The target is a gamma-interferon-inducible lysosomal thiol reductase-like protein from Parasitengona.

Target sequence: MFISEEKVNISLYYETYCPFCRKFVTEQLYPTYVAVGEIMNIELVPYGNAQHREFKNGTIQFECQHGPSECVANMIHACVINLVKDMKLIMPFINCMESQEDPASSAKLCCEKVGIDYDRINRCQNSEQGQKFLLSEGIKTEKFQPPIPGVPFIVVNSYD

Starting minibinder: MKKIILKIEDPGEGILKAYLENGDYVEFDLDSGMKIELYDFDPKNKKKIKKEITFKELIELIAK

A model of the two together, with the target as the first chain:
Amino acid sequence: MFISEEKVNISLYYETYCPFCRKFVTEQLYPTYVAVGEIMNIELVPYGNAQHREFKNGTIQFECQHGPSECVANMIHACVINLVKDMKLIMPFINCMESQEDPASSAKLCCEKVGIDYDRINRCQNSEQGQKFLLSEGIKTEKFQPPIPGVPFIVVNSYD
Amino acid sequence: MKKIILKIEDPGEGILKAYLENGDYVEFDLDSGMKIELYDFDPKNKKKIKKEITFKELIELIAK
């Protein structure tokens, strides 16, 4: 006997400065989450069209389609997703940052607005831990089959 | 298998396409604002029937 719970799995592959990604988050995804979040299982994968390079000394360098600020904001998102783990905090946070004029500079404001410890997130995104979190999002993006043609890329109701 | 994948069909147009298990698809047009354009595909007729739905309505349709 299976316990039936009718939830929809949603994976969003995105990058933080893509206008279409920001529009989808703020105009579609977040309002839908507010309305029917109880039937949604959301996975957020910030990386998009970024590239990474690993050096012999263990450092990881990222190159982001919309410049260095996108790499910063992507890493902040990766830190929040991986450290906070509570979608009731994560979803309003990413919506807040994607709604601001400049996402990367809004992290403190958006953390405070939703009740996330900004100092914890800021330490993460300035650390090797932040690099590893963003790398894991990049690996997830690059391993998706068939290859992701561009972002936003939304996967809905993929059965496991 | 009930797998729906929304993807950009043409990056210059901002259209996303979700494929349903039966071969039908829905389209999501980001450039036209906050509306999603649903298309019924009829292989005999080759006609697309265009409907506007919200992302919320799409999620509810899939959840059943």
């Amino acid at each position: 006997m299976f316990i039936s719970e009718e939830k929809v799995n949603i994976s969003l592959y995105y990058e933080t400065y893509c206008p279409f990604c920001r529009k989808f988050v703020t105009e579609q995804l977040y309002p839908t989450y507010v309305a029917v979040g109880e039937i949604m299982n959301i996975e957020l994968v910030p990386y998009g069209n970024a590239q990474h390079r690993e050096f012999k000394n263990g450092t990881i360098q990222f190159e982001c389609q919309h410049g260095p600020s996108e790499c910063v904001a992507n890493m902040i998102h990766a830190c929040v997703i991986n450290l906070v783990k509570d979608m009731k905090l994560i979803m309003p946070f990413i919506n807040c940052m994607e709604s601001q004029e400049d996402p990367a500079s809004s992290a403190k404001l958006c953390c405070e607005k939703v009740g996330i410890d900004y100092d914890r997130i800021n330490r993460c995104q300035n650390s090797e831990q932040g690099q590893k979190f963003l790398l894991s999002e990049g690996i997830k993006t690059e391993k998706f089959q068939p290859p992701i043609p561009g972002v936003p890329f939304i996967v809905v109701n993929s059965y496991d | 298998m009930k797998k729906i994948i929304l993807k950009i069909e043409d990056p210059g147009e901002g259209i996303l396409k979700a494929y349903l298990e039966n071969g039908d698809y829905v389209e999501f047009d980001l450039d036209s604002g906050m509306k999603i354009e649903l298309y019924d595909f009829d292989p005999k007729n080759k006609k697309k029937i265009k409907k506007e739905i919200t992302f919320k309505e799409l999620i509810e349709l899939i959840a059943k």

Every structure described here, and every gain, loss or lack of change in binding, is a computational prediction and not a measurement.

The first trial combines K3L and I62T and is predicted to leave binding about the same. The starting design, our initial baseline, has no reliably placed binding mode, so there are no old contacts to compare. In the variant, L3 on the binder's first strand grazes target V155, V156 and N157, while T62 in its helix rests against target V8, V156 and N157. Neither edit is kept.

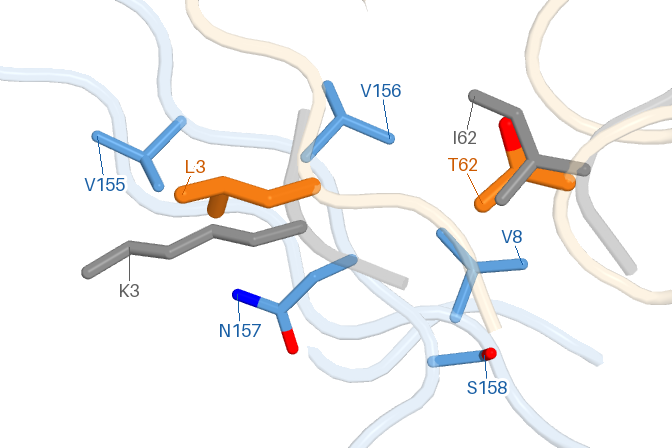
K3L and I62T near target V8 and V155 to S158, with old side chains in gray, new ones in orange and target residues in blue. In every panel, a dashed line is a polar contact in that particular model; the text goes by what most predictions agree on, which may be fewer bonds.

Trial 2, I4V, is predicted to be harmless. Valine is a methyl group shorter than isoleucine but equally suited to a strand, and it only brushes target V156 and N157. The baseline stands.

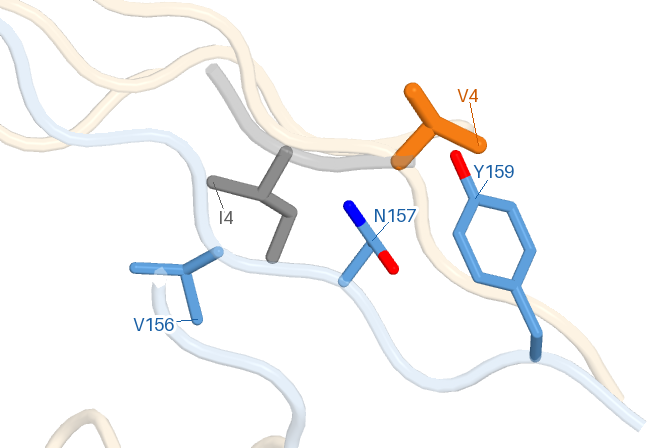
I4V beside target V156, N157 and Y159.

In trial 3, D31G makes no appreciable difference to predicted binding. The edit removes a negative charge from a binder loop and leaves glycine in faint contact with target F20. It is not retained.

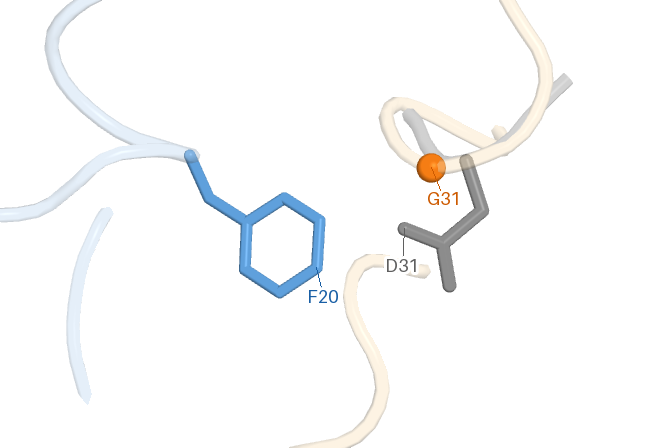
D31G beside target F20.

Trial 4 pairs K3E with F55V and is predicted to weaken binding. One edit reverses a charge on the first strand, and the other replaces an aromatic ring in the helix with a small, branched side chain that helices tolerate less well. Neither baseline nor variant docks convincingly, so contacts cannot assign the blame, and both edits are dropped.

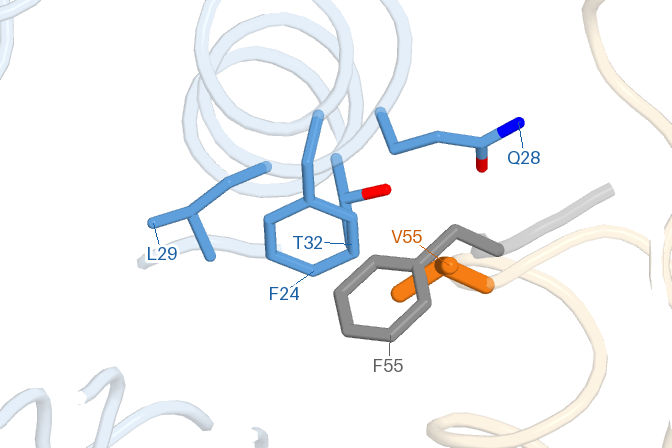
F55V with target F24, Q28, L29 and T32.

L30A, in trial 5, has an essentially neutral predicted effect. It cuts a loop leucine back to a methyl group, but with the placement uncertain before and after, we learn little about what that leucine could offer. The baseline keeps it.

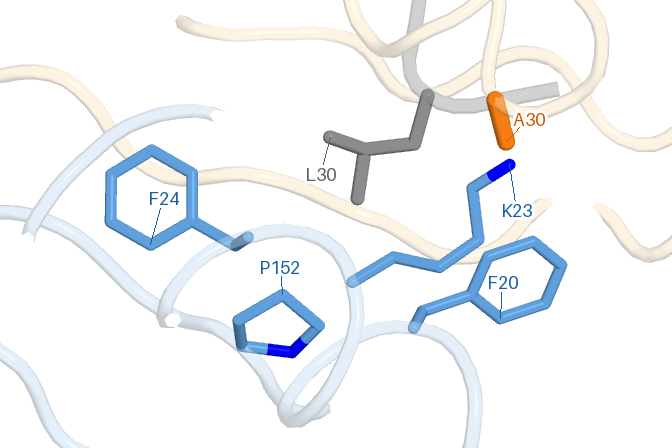
L30A with target F20, K23, F24 and P152.

Trial 6 makes I8L, and predicted binding holds steady. The leucine, the same size as isoleucine but branched differently, lies on the first strand and just reaches target V151 and P152. The edit is set aside.

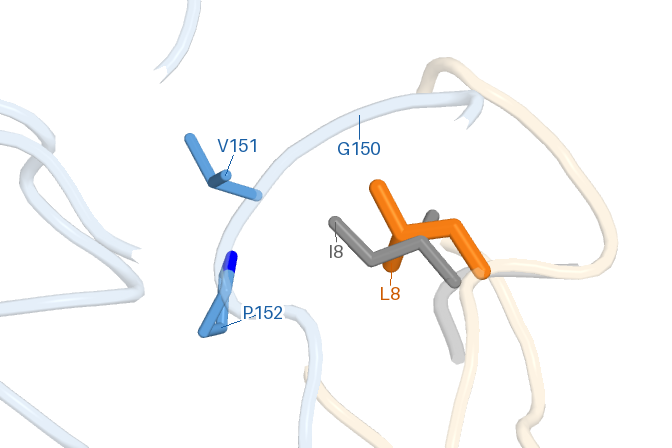
I8L beside target G150, V151 and P152.

Together, I8V, I36L and F55I are predicted to impair binding in trial 7. These hydrophobic swaps fall in the first strand, fourth strand and helix, and the complex remains poorly defined. Both trials that replace F55 fare worse, which suggests that its ring matters, although neither tests it alone. The starting design is still the baseline.

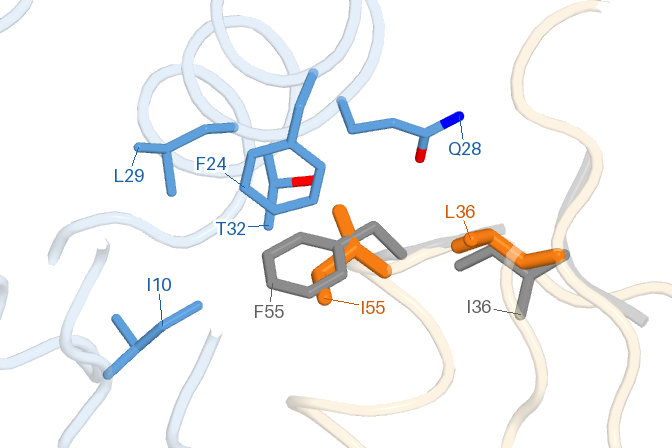
F55I and I36L with target I10, F24, Q28, L29 and T32.

Trial 8 introduces K3E, D31N and E37T, a set predicted to strengthen binding. Where there was no dependable arrangement, E3 now lies against target V155 and N157, and N31 lightly touches target F20 and K23. T37, on the fourth strand, makes no lasting contact. The binder's first strand pairs with a target strand through backbone hydrogen bonds, extending the sheet. Losing the charge at 31 may ease the approach to F20, but no edit is isolated, and K3E was also part of a weaker variant. All three enter the new baseline.

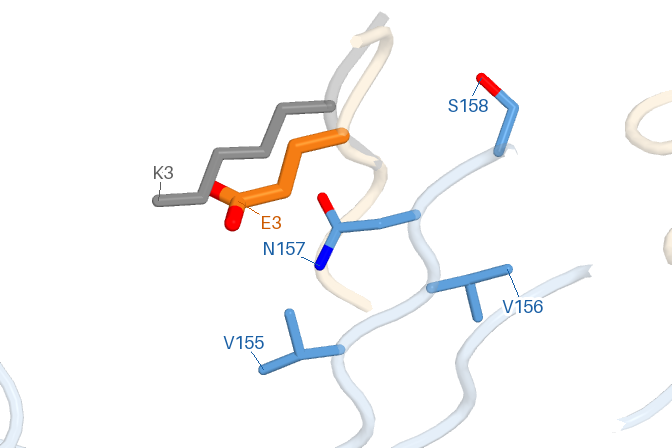
K3E beside target V155, V156, N157 and S158.

L6K is predicted to destabilize the complex in trial 9. In the baseline, binder L6 both hydrogen-bonds to target I154 backbone to backbone and packs against its side chain. With lysine there, the binder no longer docks reliably. Lysine could make the same backbone bond, so the likelier problem is a charge in a greasy spot, and L6 stays.

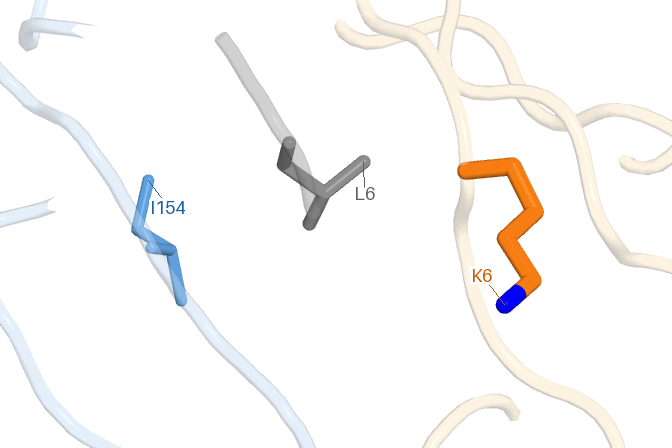
L6K beside target I154, with the variant laid onto the baseline's pose.

Trial 10 tests M34T, which is predicted to improve binding. The loop methionine sat against target F24 and Q28, whereas threonine only skims target E27 and Q28. Binder F28 also loses contact with target F24, and binder E60 with target V36. These losses do not explain a gain, though a short polar residue may suit the loop better. T34 joins the baseline.

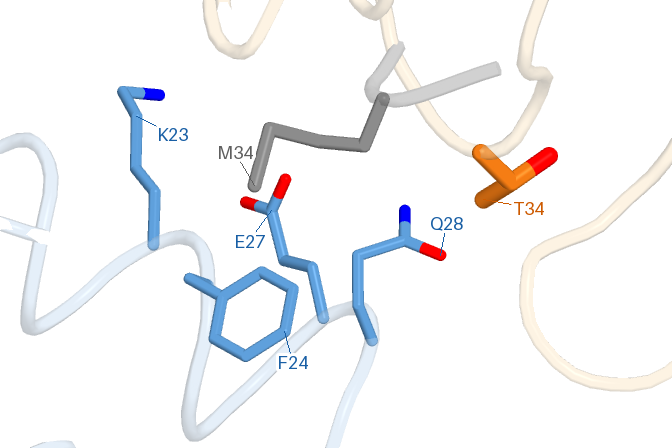
M34T with target K23, F24, E27 and Q28.

In trial 11, P11K is predicted to be very harmful. Neither residue at this binder loop position touches the target consistently, so the contacts offer no explanation. Proline may hold the loop after the first strand in a useful shape, or the added charge may be unwelcome. The proline is retained.

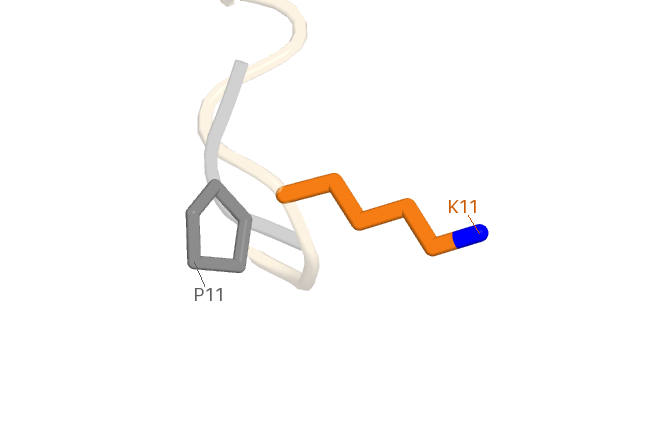
P11K, with no target residue close enough to be drawn.

Trial 12 combines L6R, K7Y and K56L, and is predicted to weaken binding sharply. In the baseline, L6 pairs with and packs against target I154, K7 leans on target F153, and K56 in the helix meets target A35 and V36. The variant has no trustworthy placement at all. A positive charge at position 6 echoes L6K and is a plausible cause, but the other edits may contribute. None is carried forward.

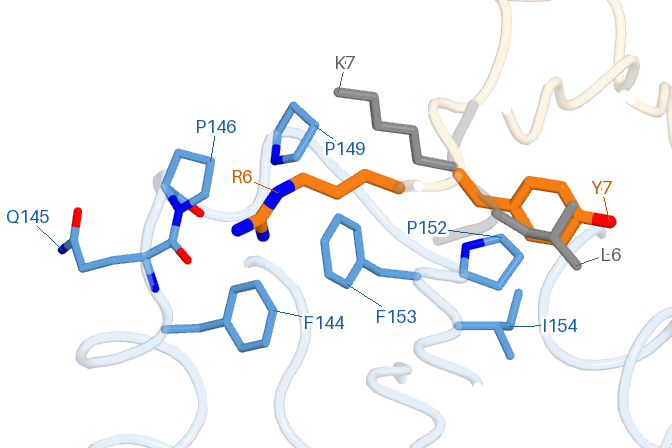
L6R and K7Y near target F144, P149, P152, F153 and I154, with the variant laid onto the baseline's pose.

E3N, in trial 13, is predicted to impair binding. Binder E3 spans target V155 and N157, while the shorter asparagine reaches only N157. Glutamate's extra methylene probably helps it cover the valine, although its charge could matter too. The baseline keeps E3.

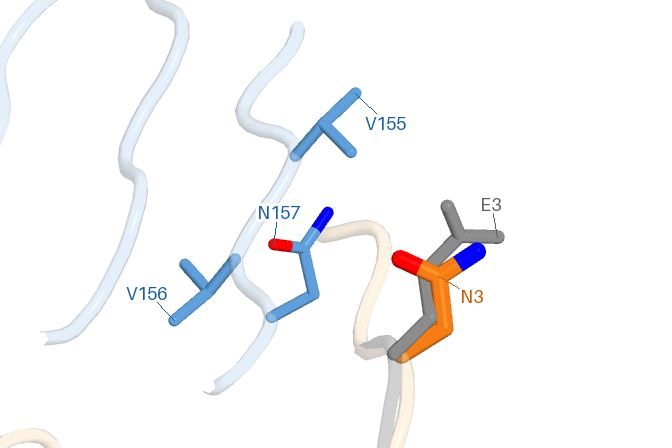
E3N beside target V155, V156 and N157.

With F28M, trial 14 is predicted to stabilize the complex. The phenylalanine on the binder's third strand touched target Q28, and methionine keeps that contact while also reaching target F24. A flexible chain may fit against this target helix more easily than a rigid ring. Nearby packing shifts as well: binder L16 moves from target I154 to P152, and binder I8 leaves target F20. This variant becomes the baseline.

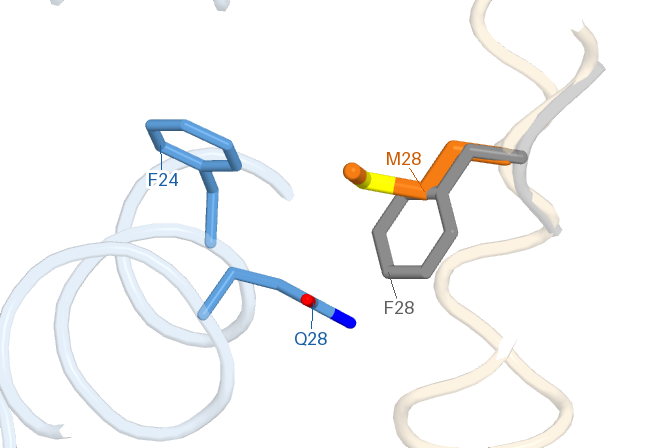
F28M beside target F24 and Q28.

Trial 15 brings in I8P and I62M, which together are predicted to be helpful. Binder I8 lay against target P152, whereas proline sits against G150 and V151 in the same target loop. It falls just beyond the paired stretch of strand, where its lack of a backbone NH presumably costs little. In the helix, M62 keeps isoleucine's contacts with target V8 and V156, adds N157, and replaces packing on S158 with a backbone hydrogen bond.

Elsewhere, binder E3 gains a hydrogen bond to target N157, binder K7 reaches target P149, and binder N31 settles against target F20. The fit seems to tighten broadly, though the credit cannot be divided between the edits. Both are kept.

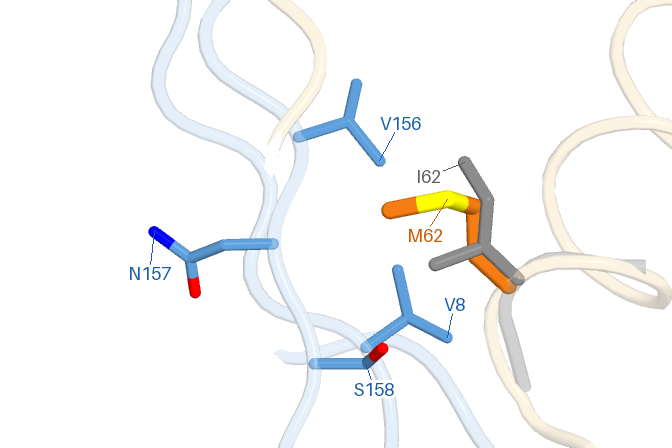
I62M among target V8, V156, N157 and S158.

Trial 16 returns to I4V on this baseline, and the predicted effect is again neutral. Either residue hydrogen-bonds to target V156 backbone to backbone, an interaction that does not need the extra methyl group. Binder M1 loses its contact with target N157 at no evident cost. I4 remains.

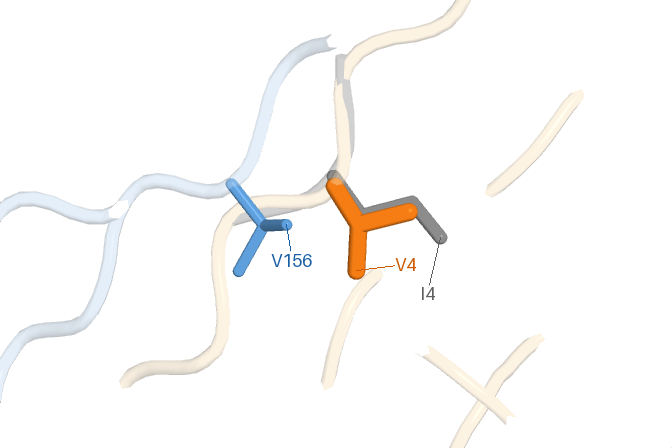
I4V beside target V156.

In trial 17, L16F is predicted to weaken binding. Leucine and phenylalanine on the binder's second strand both contact target P152, and binder K56 even gains a backbone hydrogen bond to target T32. The contacts do not account for the loss, though the ring may be too bulky here. The edit is discarded.

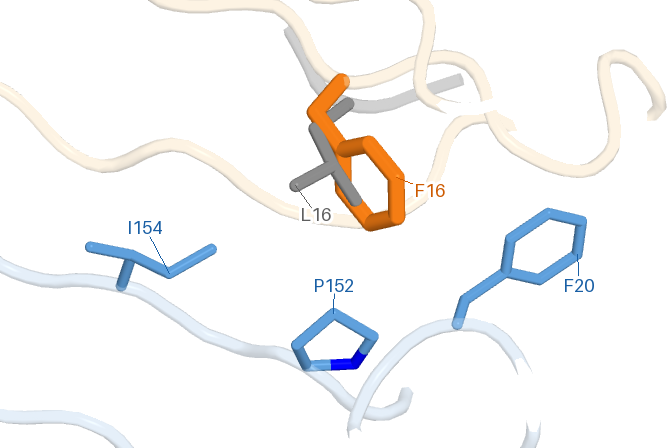
L16F with target F20, P152 and I154.

The best design is therefore that of trial 15, carrying K3E, I8P, F28M, D31N, M34T, E37T and I62M. It has a confidently modelled interface and is predicted to bind far better than the starting design.

Final minibinder: MKEIILKPEDPGEGILKAYLENGDYVEMDLNSGTKITLYDFDPKNKKKIKKEITFKELIELMAK

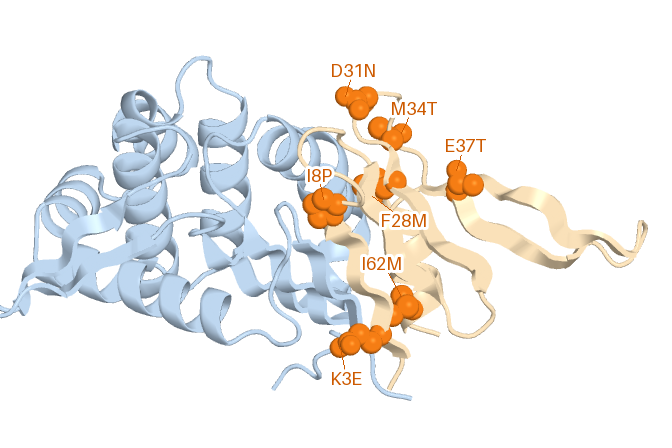
The whole final complex, with the target in pale blue, the binder in pale orange and side chains that differ from the start as orange spheres.

The predictions favor a binder that extends the target's sheet, with binder K2, I4 and L6 pairing through their backbones with target S158, V156 and I154. Position 4 accepts isoleucine or valine, while position 6 appears to need a hydrophobic side chain against I154. Glutamate is preferred to asparagine at position 3, reaching target V155 and hydrogen-bonding to N157. Binder I5 and K7 cover target F153, and P8 and L16 meet the target loop from G150 to P152.

Beside the sheet, the favored design offers mostly nonpolar surfaces to the target's helices. Flexible M28, with L30 and the uncharged N31, covers the patch formed by target F20, F24 and Q28, and threonine does better than methionine nearby at 34. From the binder's helix, aromatic F55 meets target F24, Q28, L29 and T32, K56 lies against A35 and V36, I59 against V8, I10 and I39, and M62 against V8 and V156, though none of these helix positions is tested alone. The predictions argue against a positive charge at binder position 6, an aromatic ring at 16, lysine in place of P11 and, less certainly, a smaller branched side chain at 55.